Designing a minibinder against epididymal secretory protein 4-like

A histidine sits among mostly hydrophobic strand residues at the binding site of epididymal secretory protein 4-like from Podarcis raffonei. The starting binder is a helical protein of 84 residues. Every structure and binding verdict here comes from computation, not experiment.

Target sequence: MTGVLLSLVLTSLYLLQASDSIDIQPDLDVQKLAGRWNLVALAIEKGDPTHYNRRLITVEPESNGDMVYVIDAYQDNECKKMVSRFTLGEKPGIYTKGQSTLYFVKADYSRYHMVFVDTTIMKALHLYTREPEPSADIIAIYKAVAKSLDLPADKIIYLHRSAPCPAA

Starting binder: EDDEDDEDDEKFLEVYERMLELQEEFKSKNPNPEFIKELENLRIVFLAIFPIMEPDNKAGREFFLAEFDSELEDVYEYFKKKEQ

Each round edits the template, meaning the best binder so far.

Does Ile52Gly/Ala66Lys disrupt the binder's association with the target? Yes, predicted association is severely disrupted. Ile52, on the binder's second helix, rests against target Phe86 and His126, while Ala66, on the third, grazes target Gln75. The variant cannot be placed reliably. Lost hydrophobic packing is a plausible cause, but neither edit is tested alone.

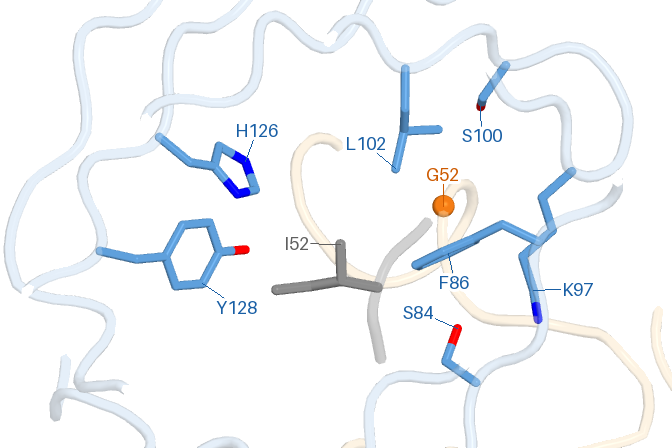
Ile52Gly near target Phe86 and His126, with the old side chain gray, the new one orange and target residues blue. The close-ups each come from a single predicted structure, whose polar contacts are dashed; some don't hold up in repeat predictions, and the text doesn't count them.

Is Glu54Gly an upgrade? Yes, a predicted upgrade, and it becomes the template. In the binder loop after the second helix, glycine keeps the backbone hydrogen bond to target Lys97 and adds one to Ser84. Binder Ile52 also gains packing against target Leu102 and Val115, perhaps because a more flexible loop lets it settle in.

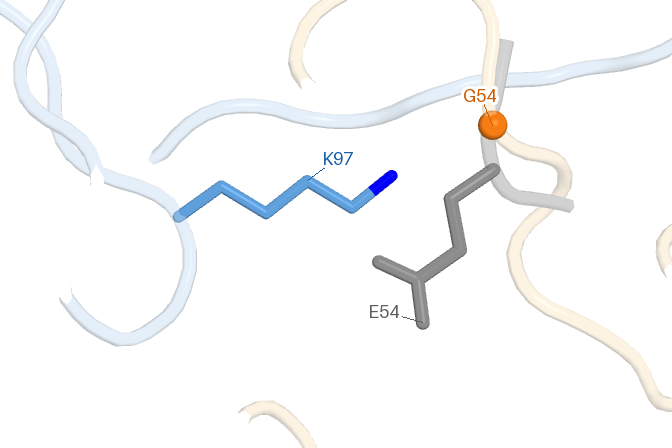
Glu54Gly beside target Lys97.

Does Asn41Phe/Leu47Pro/Phe64Trp bind more tightly or more loosely than the template? Far more loosely, by prediction. Binder Asn41 and Phe64 only skim the target, whereas Leu47 lies against target Ile121 and Met122. No dependable complex emerges for the variant. Proline may distort the second helix, though the two bulkier aromatics could also contribute.

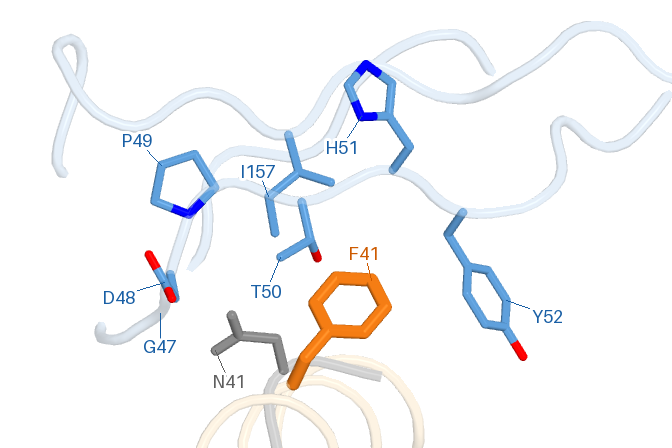
Asn41Phe by the target loop from Gly47 to Tyr52.

Is Ile52Gly/Phe63Trp harmful or helpful to the complex? Very harmful, as modelled. Binder Ile52 fills a hollow lined by target Tyr69, Phe86, Leu102, Val115, Val117 and His126, where glycine merely brushes Phe86. On the third helix, tryptophan keeps most of phenylalanine's partners but loses target Gln75. Emptying the hollow without a compensating change probably matters, although the edits are not separated.

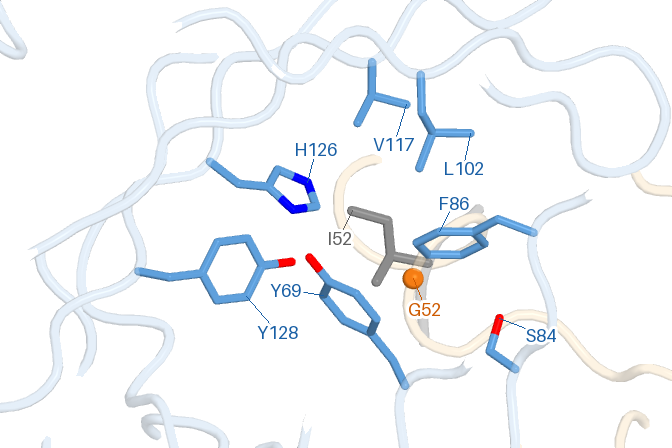
Ile52Gly among target Tyr69, Phe86, Leu102 and His126.

Would swapping the template for Ala48Asn/Glu71Thr improve the binder? No, a large setback is predicted. Ala48, on the second helix, nestles against target Ile44 with a backbone hydrogen bond to His126, and Glu71, on the third, bonds to target Asn53. The variant has no trustworthy placement, so its contacts cannot show which edit is responsible.

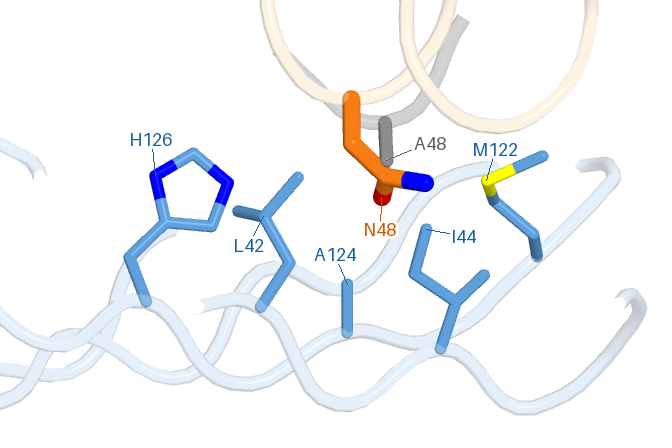
Ala48Asn near target Ile44 and His126.

Does Asn41Ser undermine what the template does well? Yes, it undermines predicted binding. On the second helix, asparagine lightly touches target Asp48 and Thr50, while serine sits more firmly against Thr50. These contacts do not explain the decline.

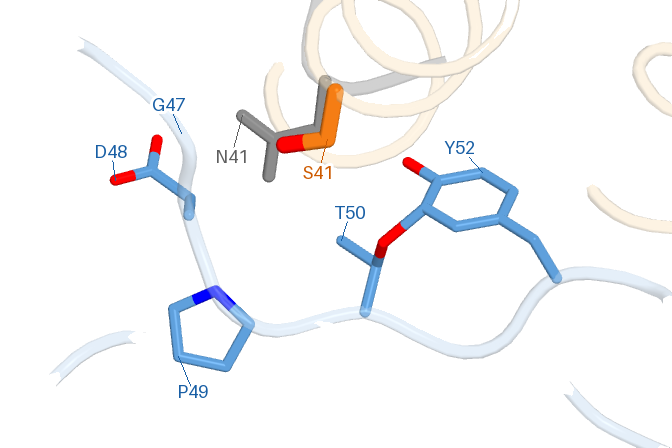
Asn41Ser beside target Asp48 and Thr50.

Does Gly60Asp/Glu71Arg disrupt association? No, computed association is promoted, and both third-helix edits are carried forward. Where glycine hardly reaches target Met82, aspartate packs against it and forms a salt bridge with Lys80. Binder Arg71 gives up the hydrogen bond to target Asn53 and just reaches Gln75. The new charge pair is a likely benefit, though it is not isolated.

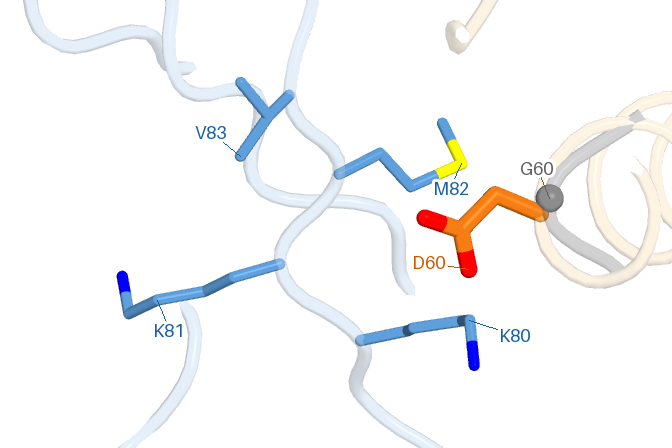
Gly60Asp near target Lys80 and Met82.

Is Lys37Tyr/Leu47Val an upgrade? No, a predicted downgrade. On the second helix, tyrosine turns a faint contact with target Asp48 into a hydrogen bond, and valine touches target Met122 as well as Ile121. The added contacts leave the result unexplained, though valine's weaker preference for helices might play a part.

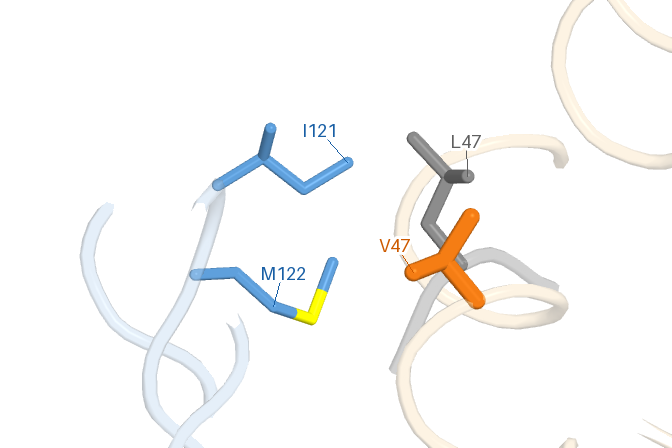
Leu47Val beside target Ile121 and Met122.

Does Phe64Met bind more tightly or more loosely? Neither; it is expected to bind about as well, and the template stays. On the third helix, phenylalanine has no consistent partner and methionine only grazes target Arg55, so little seems to be at stake.

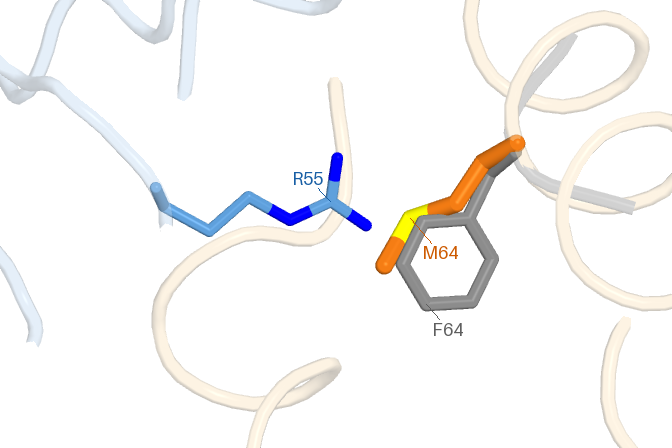
Phe64Met near target Arg55.

Is Ile52Trp/Glu67Asp harmful or helpful? Harmful, in the prediction. Binder Trp52 occupies the hydrophobic hollow, gaining target Ile71 but losing Tyr128. The shorter Asp67, on the third helix, retains the salt bridge to target Arg55 but lets go of Gln75. Either crowding in the hollow or reduced reach could be responsible.

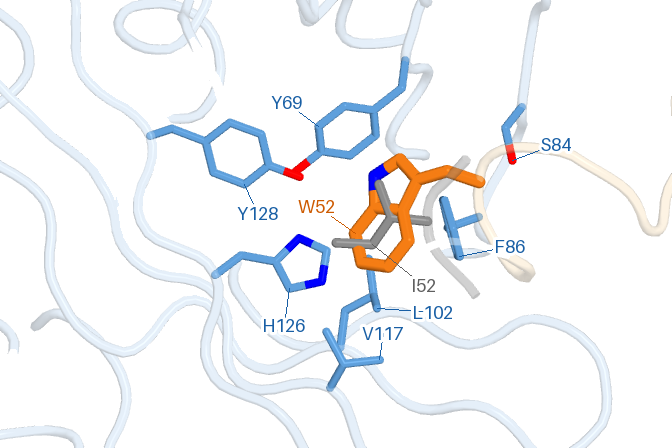
Ile52Trp among target Tyr69, Phe86, His126 and Tyr128.

Would swapping in Ala48Met/Ala66His/Ser70Lys improve the binder? No, it is a modelled setback. Methionine extends beyond target Ile44 to Val117, Met122, Lys123 and Ala124. On the third helix, histidine hydrogen-bonds to target Asp76, and lysine trades serine's bond to target Gln75 for a salt bridge with Asp76. The contacts grow richer and give no clear reason for the loss.

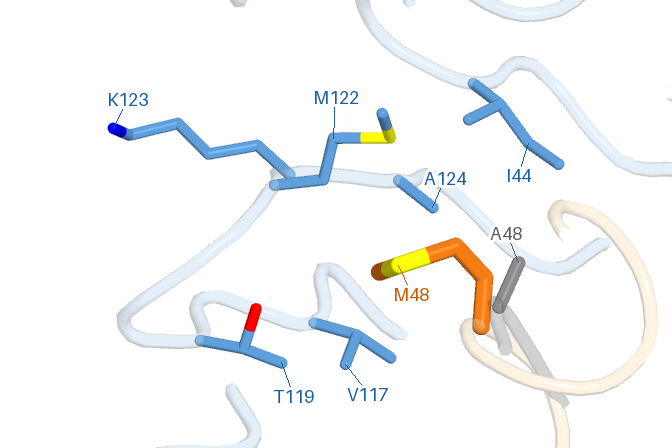
Ala48Met near target Ile44, Val117 and Met122.

Does Tyr16Arg/Phe46Val/Pro51Thr undermine the template? No, it is predicted to build on it, and all three edits are kept. On the second helix, Val46 meets target Tyr52 where phenylalanine has no stable contact, and Thr51 adds target Met122 to proline's partners, Val117 and Thr119. Arg16, on the first helix, eases off target Ile121. Better packing or a freer backbone may help, but no single edit can be credited.

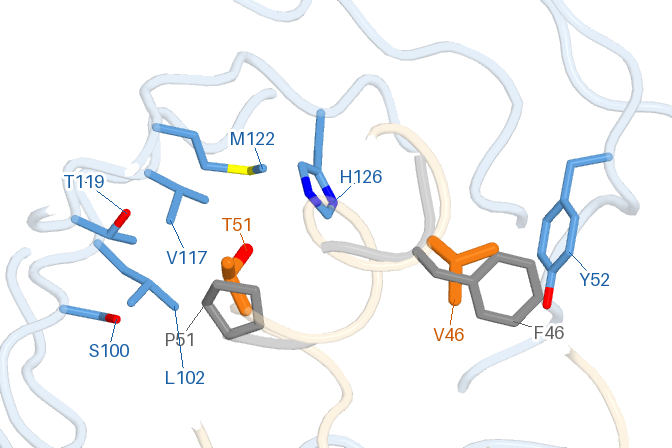
Pro51Thr and Phe46Val with target Tyr52, Val117, Thr119 and Met122.

Does Ile52Gly/Met53Ile disrupt association? No, predicted association is promoted, and the pair joins the template. Glycine again leaves only faint contacts in the hollow. This time, however, binder residue 53 leaves target Leu39, Arg55, Ile57 and Tyr128, keeps Ile71, and takes up Tyr69 and Phe86. Binder Thr51 also gains a backbone hydrogen bond to target Ser100. The new isoleucine appears to inherit part of the old one's job, which would explain why glycine fares differently here than beside methionine.

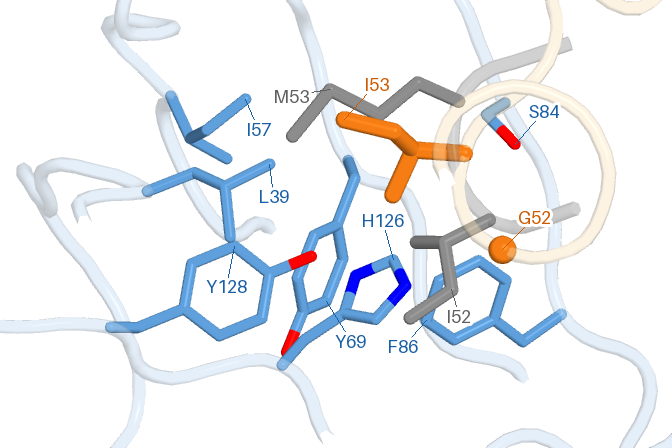
Met53Ile and Ile52Gly among target Leu39, Ile57, Tyr69 and Phe86.

Is Phe50Gln/Phe63Trp/Glu67Ser an upgrade? No, a steep computed downgrade. Serine abandons both the salt bridge to target Arg55 and the backbone hydrogen bond to Gln75, while tryptophan loses target Ala73 and Glu78. Position 50, on the second helix, makes only glancing contacts either way. Together the changes probably loosen the third helix's hold.

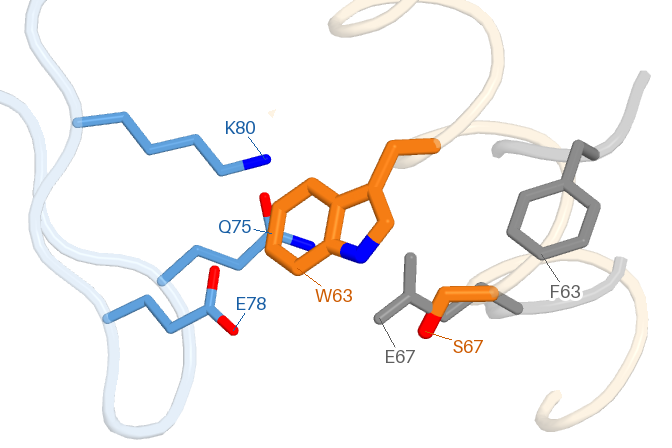
Phe63Trp and Glu67Ser near target Gln75, Glu78 and Lys80.

Does Glu38Lys/Thr51Ala bind more tightly or more loosely? Much more loosely, by prediction. In the template's second helix, Glu38 hydrogen-bonds to target Thr50, and Thr51 leans on target Thr119 with a backbone bond to Ser100. The variant finds no convincing position, so the charge reversal and the smaller side chain both remain suspects.

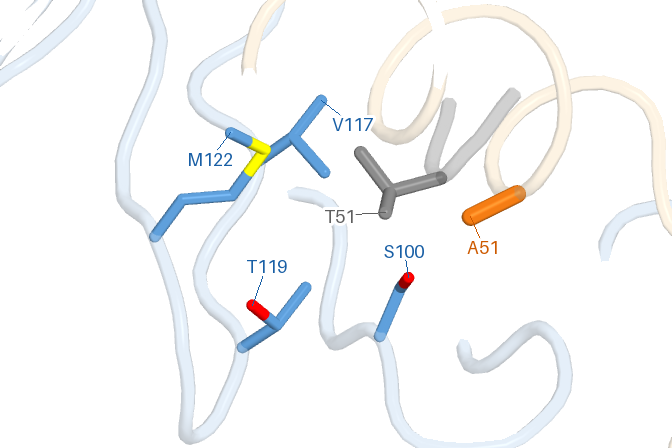
Thr51Ala near target Ser100 and Thr119.

Is Asn41Ser/Ala66Lys harmful or helpful? Neither; it is roughly neutral as modelled, and is not kept. Serine weakens the contact with target Thr50, while lysine exchanges a backbone hydrogen bond to target Gln75 for a salt bridge with Asp76. Since Asn41Ser alone is unfavorable on an earlier template, the two effects may cancel.

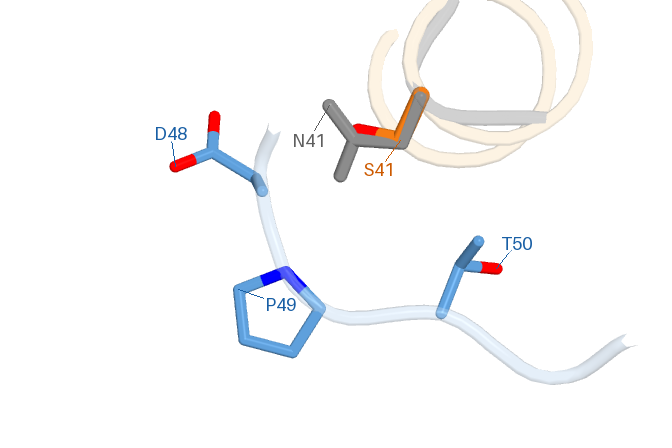
Asn41Ser beside target Asp48, Pro49 and Thr50.

Would swapping in Asp8Phe improve the binder? No, the predicted change is lateral, and the template stands. On the first helix, phenylalanine loses aspartate's contact with target Gly98, but binder Asp9 picks it up, possibly covering the loss.

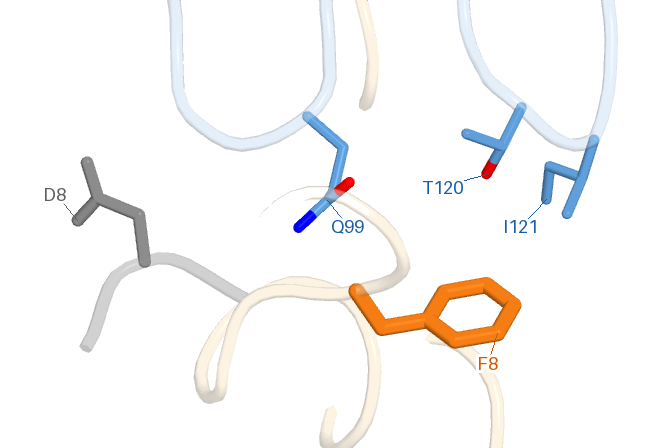
Asp8Phe with target Gln99, Thr120 and Ile121.

Does Val45Gly/Val46Phe undermine the template? Yes, it undermines computed binding. Binder Val45 tucks against target Ile44, Thr50, Tyr52 and Ile157, whereas glycine offers only a backbone hydrogen bond to Tyr52. Binder position 46 touches that tyrosine with either side chain. Lost packing and a less stable second helix are plausible causes, though the edits come together.

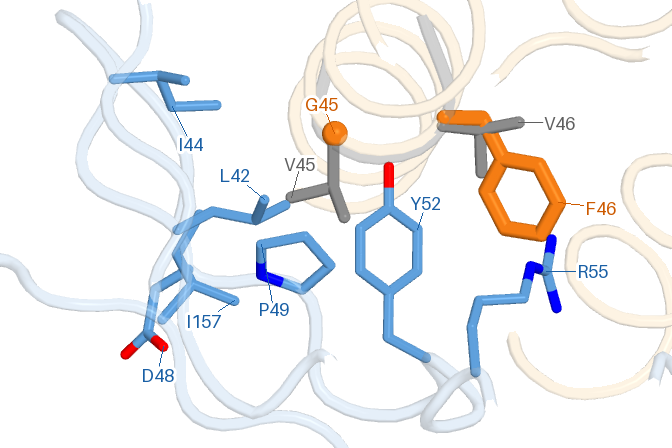
Val45Gly and Val46Phe near target Ile44, Tyr52 and Ile157.

The best design overall carries Tyr16Arg/Phe46Val/Pro51Thr/Ile52Gly/Met53Ile/Glu54Gly/Gly60Asp/Glu71Arg. It is predicted to bind far better than the starting binder, and its interface is modelled with confidence.

Final binder: EDDEDDEDDEKFLEVRERMLELQEEFKSKNPNPEFIKELENLRIVVLAIFTGIGPDNKADREFFLAEFDSRLEDVYEYFKKKEQ

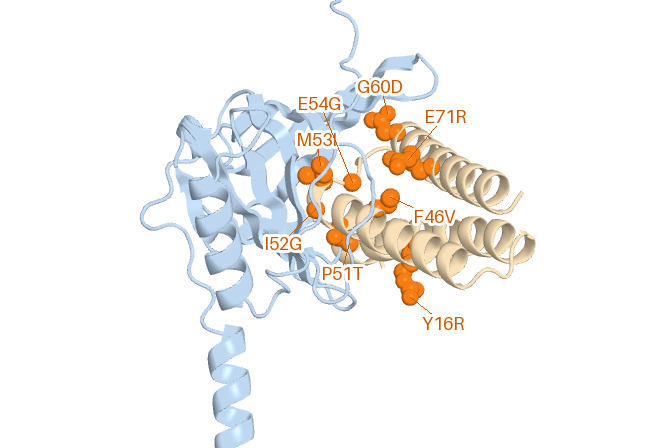
The final complex, with the target pale blue, the binder pale orange and side chains that differ from the start as orange spheres.

The predictions favor a second helix that presents compact hydrophobic side chains: binder Val45, Val46 and Ile49 around target Tyr52, binder Leu47 against target Ile121 and Met122, and binder Ala48 by target His126. They favor an isoleucine reaching target Tyr69 and Phe86, from binder position 52 or, in the best design, 53. Nearby, binder Thr51 and Gly54 supply backbone hydrogen bonds. Acidic binder residues meet the site's positive charges, with Asp56, Asp60 and Glu67 pairing with target Lys97, Lys80 and Arg55 respectively, while binder Phe63 covers target Ala73 and Gln75.

The predictions argue against removing binder Ile52 without a substitute next door. With the caution that these edits come in combinations, they also disfavor glycine at binder position 45, proline at 47, larger residues at 48, tryptophan at 52 or 63, and a shorter side chain at 67.